The target was a DUF4258 domain-containing protein from Euryarchaeota.

Target sequence: MPDYSSKINRFLTEDSFIISNHARTRMFERRVSTAGIIKLLMKGEIIEEYPDDEPCPSVLMLGYIYDQPYHLVTGICEDHLRIITVYLPDELHWINPKIRRKNNDS

Starting nanobody, numbered sequentially along its chain: QVQLQESGGGLVQAGGSLRLSCAASGRISDDTAMGWYRQAPGKEREFVATILYEGRRNYADSVKGRFTISRDNAKNTVYLQMNSLKPEDTAVYYCAASRYGRPGHHLRDEADVDYWGQGTQVTVSS

Predicted structure:
């Protein structure tokens, strides 16, 4: 069983993370600083796991900045984290910030 | 409105390779997932592979290690390199895209596909 939370904490302590160009663009658009990313990684909750993602497994984390919910996707690679994207969950796609709405309209 | 056009299908011997392409026209969000499904005769359409704009990829277990999905964002084109082909890979291959930019495995559920291509036939002879 992978322990993604332990790895995230270890790589943060080691400053072993990379922010992708895509994530930097999203951070600019959504006014999220690098300090905000670090806070989301430290205090956020893993709400979905994608162990089969390539090049590295990845996780979706939920955290809060100024009482606003944010989703952060990070790859958990062998020797570093890769910050992939950050966004605010919307009600079209999420029942609440933790639970994905299915696109199975009835 | 998004339109998807597949190409690259054909007949190939078992163990061979093919490369499929899917060009998208119209407006596609930077966060849009694109991918491939396939439908063999008499079977339900099934997920093959997905790729996000930032390059994360996911594959069906049956094709892992043999198929590689890639994306050229400047051309709005996604590719499927199919190696070590088997007769059971014979199917019509459909390009798929979702309207929503979402991370992870969004296109693994067919219900999340918003746009389909017309399909391209891949036939693998033994």
């Amino acid at each position: 069983m992978p322990d993604y939370s332990s790895k995230i904490n270890r790589f943060l302590t080691e400053d072993s993370f990379i922010i992708s160009n895509h994530a930097r663009t999203r951070m600019f658009e959504r006014r999220v600083s690098t300090a905000g990313i670090i806070k989301l990684l430290m205090k956020g909750e893993i709400i979905e796991e994608y162990p089969d993602d390539e090049p590295c497994p990845s996780v979706l984390m939920l955290g809060y900045i100024y009482d606003q919910p944010y989703h952060l996707v990070t790859g958990i690679c062998e020797d570093h984290l890769r910050i992939i994207t950050v966004y605010l969950p919307d009600e079209l796609h999420w029942i609440n910030p933790k639970i994905r709405r299915k696109n199975n309209d009835s | 409105q998004v339109q998807l056009q597949e190409s690259g299908g054909g007949l190939v011997q078992a163990g061979g390779s093919l490369r499929l392409s899917c060009a998208a026209s119209g407006r596609i969000s930077d966060d849009t997932a694109m991918g491939w499904y396939r439908q063999a005769p008499g079977k339900e359409r099934e997920f093959v592979a997905t790729i996000l704009y930032e390059g994360r990829r996911n594959y069906a277990d049956s094709v892992k290690g043999r198929f590689t999905i890639s994306r050229d964002n400047a051309k709005n084109t996604v590719y499927l390199q199919m190696n070590s082909l088997k007769p059971e890979d014979t199917a019509v291959y459909y390009c798929a895209a979702s309207r929503y930019g979402r991370p992870g495995h969004h296109l693994r559920d067919e219900a999340d596909v918003d746009y389909w291509g017309q399909g391209t036939q891949v036939t693998v002879s033994s």

All structures and binding effects were predicted by computation, and none was measured experimentally.

## Mutant 1

With R57M on the binder, predicted affinity decreased relative to the starting design, which remained the current lead. In CDR2, Arg57 had formed a backbone-to-backbone hydrogen bond with target Glu54, whereas the mutant could not be placed reliably. Methionine has the same backbone groups, so that contact did not explain the loss.

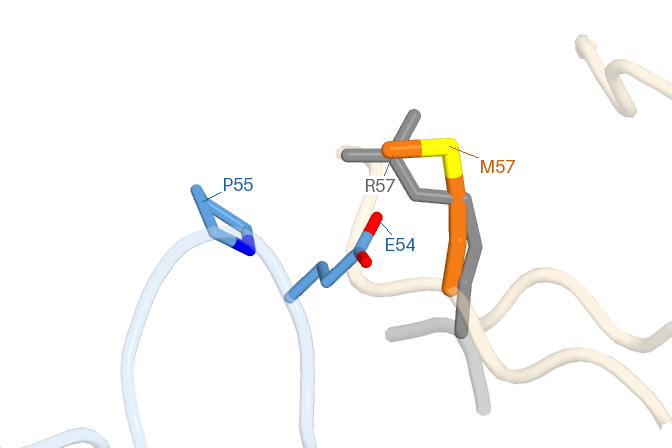
R57M is shown with target Glu54 and Pro55, with the old side chain gray, the new one orange and target residues blue. Only one of the repeated predictions is pictured each time, with dashes for its possible hydrogen bonds; some don't hold up in repeat predictions, and the text doesn't count them.

## Mutant 2

The predicted outcome of D31Y, E54H and H105Y for target engagement was a loss. Binder Asp31 (CDR1) had formed a salt bridge with target Arg26, binder Glu54 (CDR2) had rested against target His22 and Ile84, and binder His105 (CDR3) had lacked a stable partner. No dependable pose emerged. Removing the salt bridge may have contributed, but no mutation was isolated.

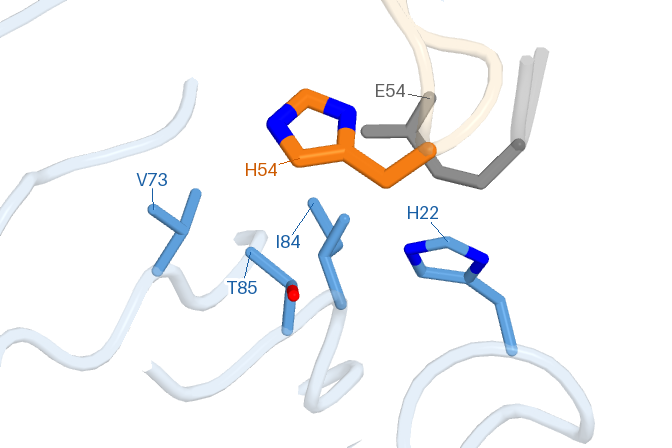
E54H is overlaid on the earlier pose, beside target His22, Val73, Ile84 and Thr85.

## Mutant 3

Modelled against the target, P103T with H105Y gave a gain in affinity, and this CDR3 mutant became the current lead. Binder Pro103 had lain against target Val73 and Tyr87; in a shifted pose, Thr103 met target His93 and made a backbone hydrogen bond with target Arg100. The new Tyr105 contacted target Tyr50, Val73 and Ile84 and hydrogen-bonded to target Asp53. A ring bearing a hydroxyl plausibly suited this hydrophobic patch with an acidic edge, although the gain belonged to the pair.

Elsewhere, binder Asp30 gained a backbone hydrogen bond with target His22, and binder Arg56 reached target Pro55 and the Cys56 backbone. Binder Glu54 lost its packing against target His22 and Ile84.

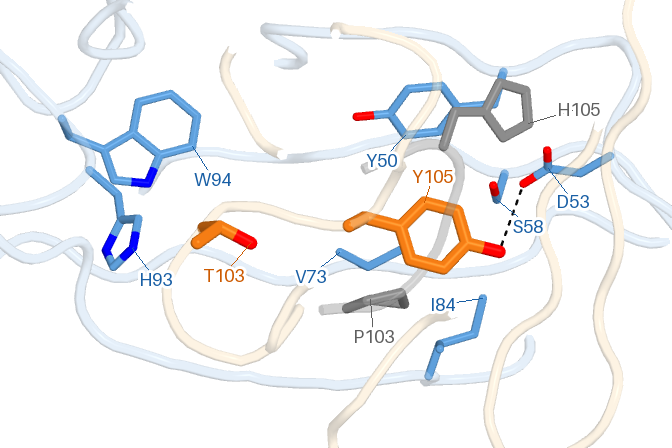
H105Y and P103T are shown with target Tyr50, Asp53, Ser58, Val73, Ile84, His93 and Trp94, with the earlier binder overlaid on the mutant's pose.

## Mutant 4

In predicted binding, the Y59W, Y100F and T103S mutant underperformed the current lead. Binder Tyr59 (CDR2) had contacted target Glu54, binder Tyr100 (CDR3) target His22 and Thr85, and binder Thr103 target His93 and Arg100. Although chemically conservative, the mutations together left the pose uncertain and the cause unresolved.

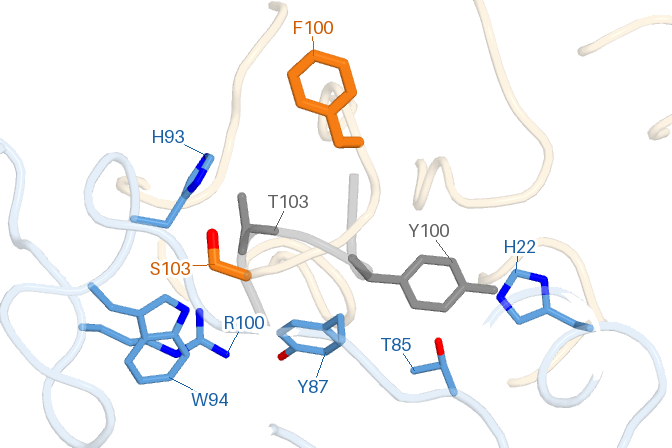
T103S and Y100F are shown with target His22, Thr85, Tyr87, His93, Trp94 and Arg100.

## Mutant 5

With N58Y, T103V and G104L on the binder, predicted affinity decreased sharply relative to the current lead. Binder Asn58 (CDR2) had hydrogen-bonded to target Asp53, while binder Gly104 had grazed target Tyr87, Trp94 and Arg100 beside the contacts of binder Thr103. No reliable complex was obtained, possibly because the bulkier residues at 58 and 104 crowded the interface.

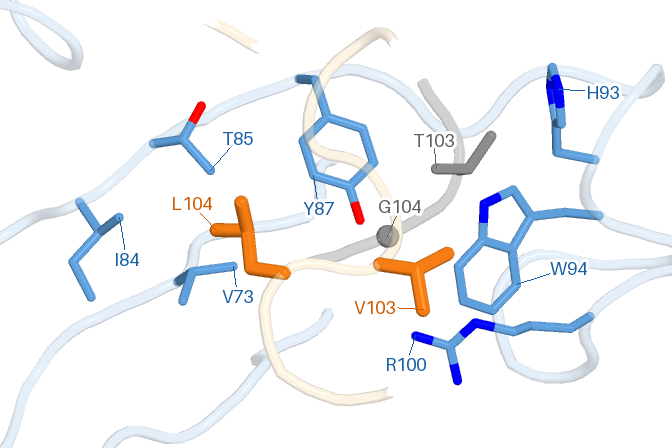
G104L and T103V are overlaid on the earlier pose, beside target Val73, Ile84, Thr85, Tyr87, His93, Trp94 and Arg100.

## Mutant 6

The computed outcome of L52K for target engagement was a large loss. Leu52 in CDR2 had only brushed target Ile84, yet the mutant had no well-defined pose. A charge may have been poorly tolerated beside that hydrophobic residue, or leucine may have supported the loop's shape.

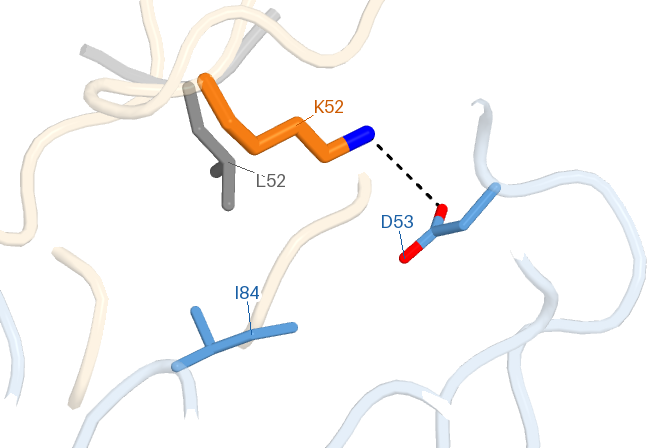
L52K is shown with target Asp53 and Ile84.

## Mutant 7

Modelled against the target, T103E gave a loss in affinity. The contacts of binder Thr103 with target His93 and Arg100 gave way to an uncertain pose. A longer, charged side chain apparently fitted this site less well, despite the nearby arginine.

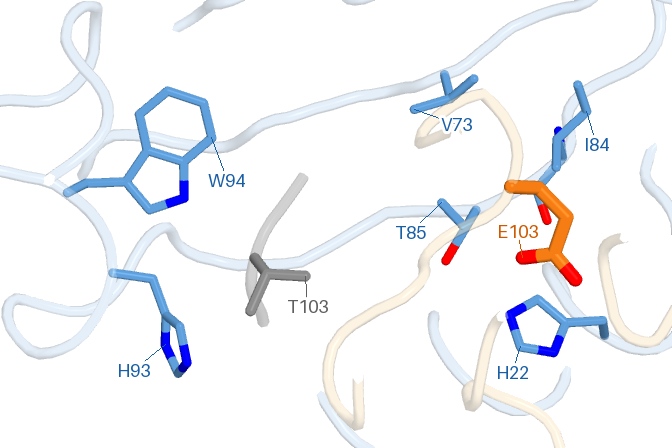
T103E is overlaid on the earlier pose, beside target His22, Val73, Ile84, Thr85, His93 and Trp94.

## Mutant 8

The R102H, T103L and V113N mutant was predicted to underperform the current lead in binding. In CDR3, Arg102 and Thr103 had leaned on target His93, and Val113 had lightly touched target Asn103. Without a trustworthy pose, the loss could not be traced to any one mutation.

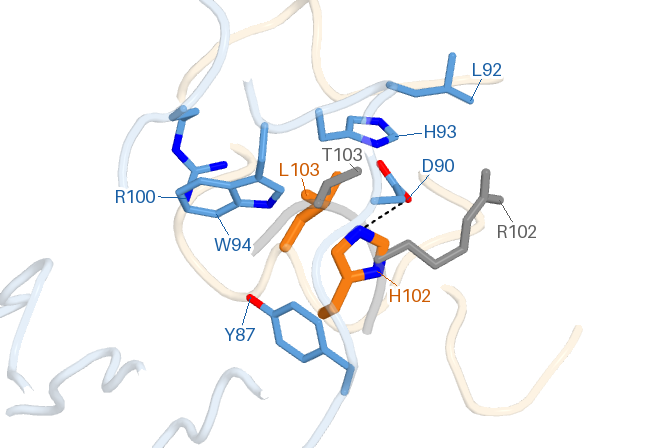
R102H and T103L are shown with target Tyr87, Asp90, Leu92, His93, Trp94 and Arg100.

## Mutant 9

With E54L, H106M and A111D on the binder, computed affinity fell far below that of the current lead. Binder Glu54 had grazed target Ile84. In CDR3, His106 had contacted target Tyr50 and hydrogen-bonded to target Asp53, while Ala111 had met target Lys102 and made a backbone hydrogen bond with target Asn103. The new pose was unresolved; methionine's inability to replace the histidine hydrogen bond was one possible factor.

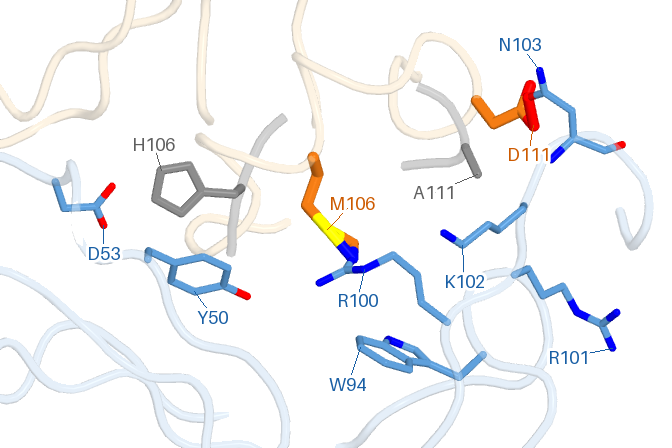
A111D and H106M are shown with target Tyr50, Asp53, Trp94, Arg100, Arg101, Lys102 and Asn103.

## Mutant 10

The expected outcome of N58D, Y100G and Y105R for target engagement was a loss. The mutant, which could not be positioned reliably, lacked the rings that had covered target His22 and Thr85 (binder Tyr100) and target Tyr50, Val73 and Ile84 (binder Tyr105). It also put an acid where binder Asn58 had bonded to target Asp53. Lost packing or charge repulsion could have contributed.

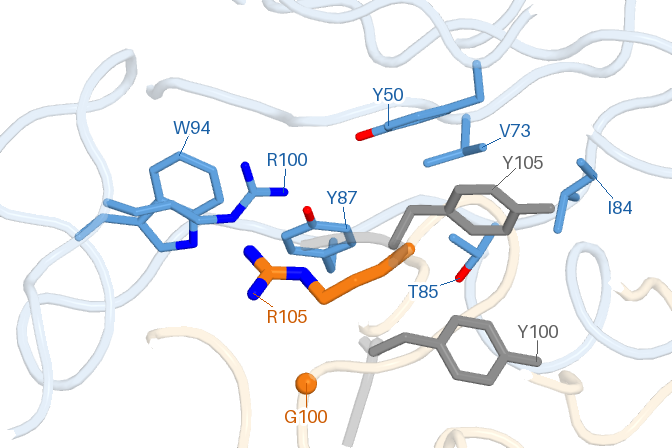
Y105R and Y100G are overlaid on the earlier pose, beside target Tyr50, Val73, Ile84, Thr85, Tyr87, Trp94 and Arg100.

## Mutant 11

Modelled against the target, H106D with A111S gave a large loss in affinity. Binder His106 had engaged target Tyr50 and Asp53, and binder Ala111 target Lys102 and Asn103; no credible pose replaced this arrangement. In the current lead's geometry, Asp106 might have faced the like-charged target Asp53, although the mutations were not separated.

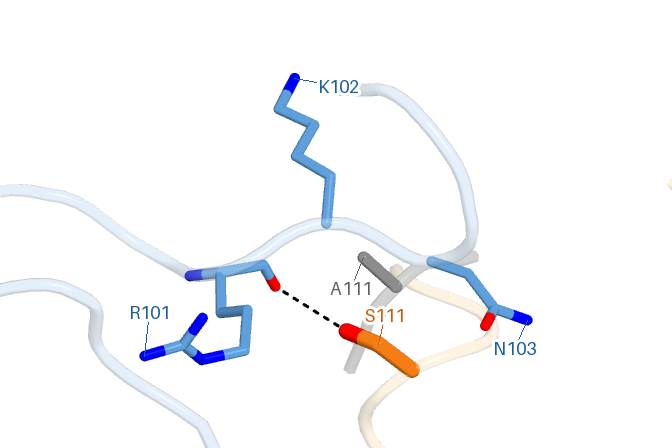
A111S is shown with target Arg101, Lys102 and Asn103.

## Mutant 12

In predicted binding, the R102Y and H106F mutant greatly underperformed the current lead. Binder Arg102 had contacted target His93, and binder His106 target Tyr50 and Asp53. Phenylalanine retained a ring but could not hydrogen-bond to the aspartate, a possible cost that the uncertain pose left unconfirmed.

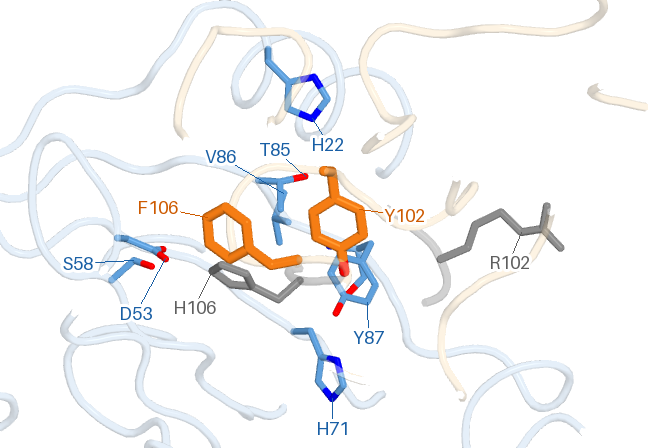
R102Y and H106F are overlaid on the earlier pose, beside target His22, Asp53, Ser58, His71, Thr85, Val86 and Tyr87.

## Mutant 13

With Y53W, H106D and D112Y on the binder, predicted affinity increased relative to the current lead, and all three were carried forward. The pose shifted, and binder position 106 exchanged target Tyr50 and Asp53 for a salt bridge with target Arg100. That arginine had previously paired with Asp112 in CDR3; the new Tyr112 hydrogen-bonded to it and lay against target His93. In CDR2, neither Tyr53 nor Trp53 made a persistent contact.

Binder Glu54 now packed against target Ile84 and binder Tyr100 against target His93, while binder Arg102 approached the like-charged target Arg30. The contacts that binder Asp30 and Arg56 had gained in mutant 3 disappeared. The contrast with mutant 11 suggested that Asp106 depended on context, perhaps on removal of the competing acid at 112.

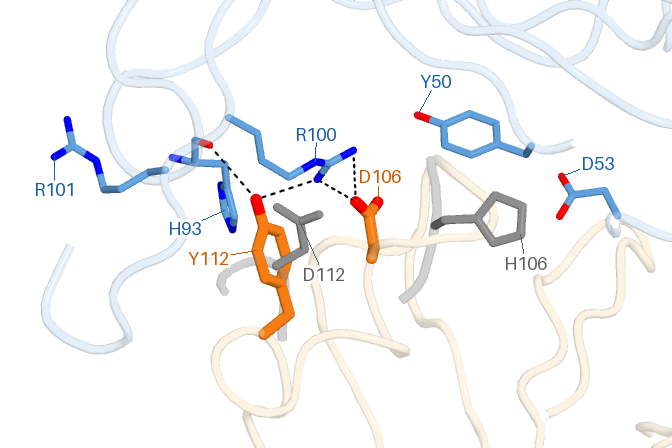
D112Y and H106D are shown with target Tyr50, Asp53, His93, Arg100 and Arg101.

## Mutant 14

The predicted outcome of A111S for target engagement was an improvement, and the mutation was retained. Binder Ala111 had by now only skimmed target Asn103 and Asn104, whereas Ser111 packed against and hydrogen-bonded to target Asn103. The small polar side chain probably suited that amide, outweighing a lost hydrogen bond between binder Thr103 and target Arg100. Its presence in mutant 11 had thus been a poor guide to its effect here.

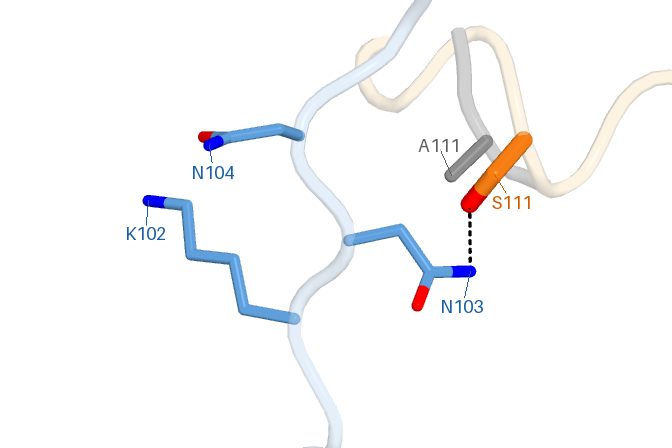
A111S is shown with target Lys102, Asn103 and Asn104.

## Mutant 15

Modelled against the target, G104S gave a gain in affinity and joined the current lead. Binder Gly104 had scarcely reached target Asp53, but Ser104 hydrogen-bonded to it. Binder Glu54 also gained a salt bridge with target Arg82, and binder Arg56 settled against target Asp53 and Ser58. Serine plausibly supplied a donor to the carboxylate with little added bulk.

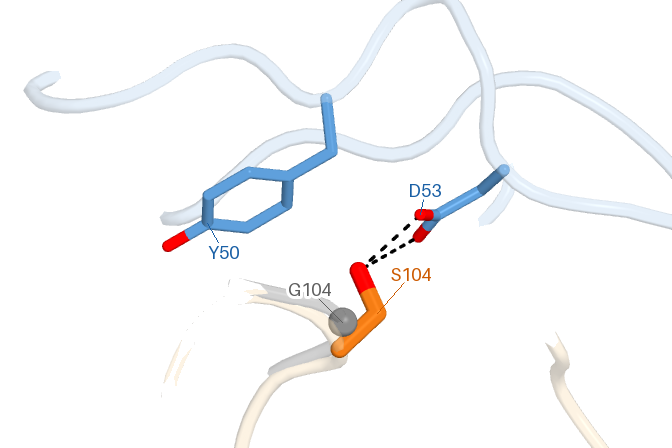
G104S is shown with target Tyr50 and Asp53.

## Mutant 16

In computed binding, the R102Y and D114T mutant underperformed the current lead. Binder Tyr102 preserved the contact with target Tyr87 and removed a positive charge near target Arg30, while CDR3 position 114 had no stable partner before or after. These contacts did not account for the loss.

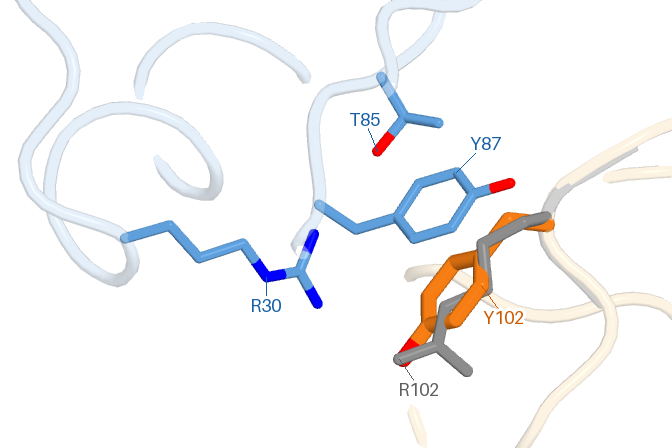
R102Y is shown with target Arg30, Thr85 and Tyr87.

## Mutant 17

With G55R and Y112H on the binder, predicted affinity decreased relative to the current lead. CDR2 position 55 stayed in marginal contact with target Glu54. Binder His112 merely grazed target Arg100 and Arg101, losing the tyrosine's hydrogen bond and its packing against target His93. Binder Glu54 also lost its bridge to target Arg82, and binder Arg56 its contact with target Ser58. Histidine's shorter reach was a plausible cause, though G55R could not be excluded.

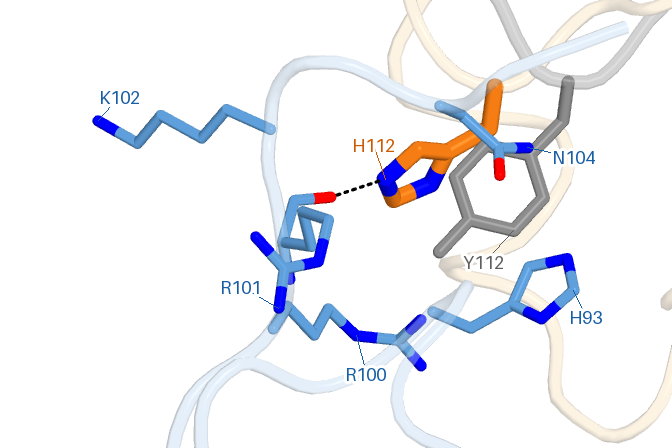
Y112H is shown with target His93, Arg100, Arg101, Lys102 and Asn104.

## Mutant 18

The predicted outcome of W53T for target engagement was a loss. Binder Trp53 had only brushed target His22, and Thr53 found no lasting partner. Nearby, binder Glu54 lost its bridge to target Arg82, and binder Arg56 its packing against target Asp53 and Ser58. The large ring may therefore have acted indirectly, by holding CDR2 in position.

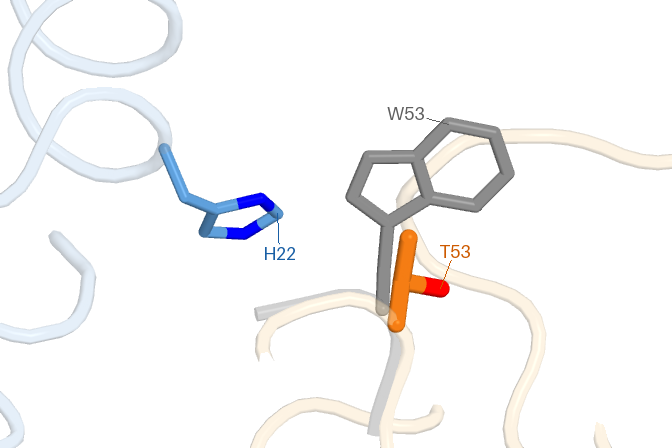
W53T is shown with target His22.

## Final design

The best design was mutant 15, which carried Y53W, P103T, G104S, H105Y, H106D, A111S and D112Y. It was predicted to bind far better than the starting nanobody, with a confidently modelled interface.

Final sequence: QVQLQESGGGLVQAGGSLRLSCAASGRISDDTAMGWYRQAPGKEREFVATILWEGRRNYADSVKGRFTISRDNAKNTVYLQMNSLKPEDTAVYYCAASRYGRTSYDLRDESYVDYWGQGTQVTVSS

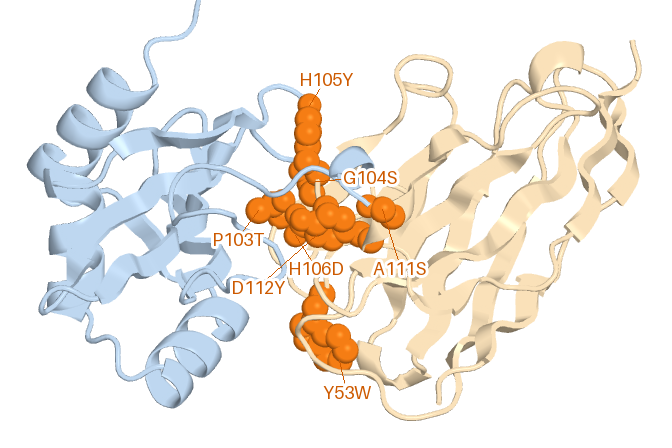
The whole final complex is shown with the target pale blue, the binder pale orange and side chains that differ from the start as orange spheres.

## What the predictions favored

The predictions favored acidic binder residues opposite the target's arginines: Asp30 with Arg26, Asp31 with Arg30, Glu54 with Arg82 and Asp106 with Arg100. The target's acidic loop was matched by donors and positive charges, with binder Asn58 and Ser104 at target Asp53, binder Arg57 at target Glu54, and framework Lys64 at target Asp52. Binder Arg56 and Tyr59 packed along the same loop.

In CDR3, the favored design combined tyrosines with small hydroxyl side chains. Binder Tyr100 and Tyr112 covered target His93 while hydrogen-bonding to target Trp94 and Arg100, respectively. Binder Thr103 and Tyr105 lay against target Tyr50, and binder Ser111 against target Asn103. Asp106 was favored only alongside Trp53 and Tyr112.

Single mutations argued against lysine at binder position 52, threonine at 53, methionine at 57 and glutamate at 103. Replacing binder Arg102 was also disfavored, though it was tested only in combinations. Overall, the predictions favored complementary charges, tyrosine packing and compact hydrogen-bond donors, with binder Leu52 and Trp53 preserved despite their slight direct contact with the target.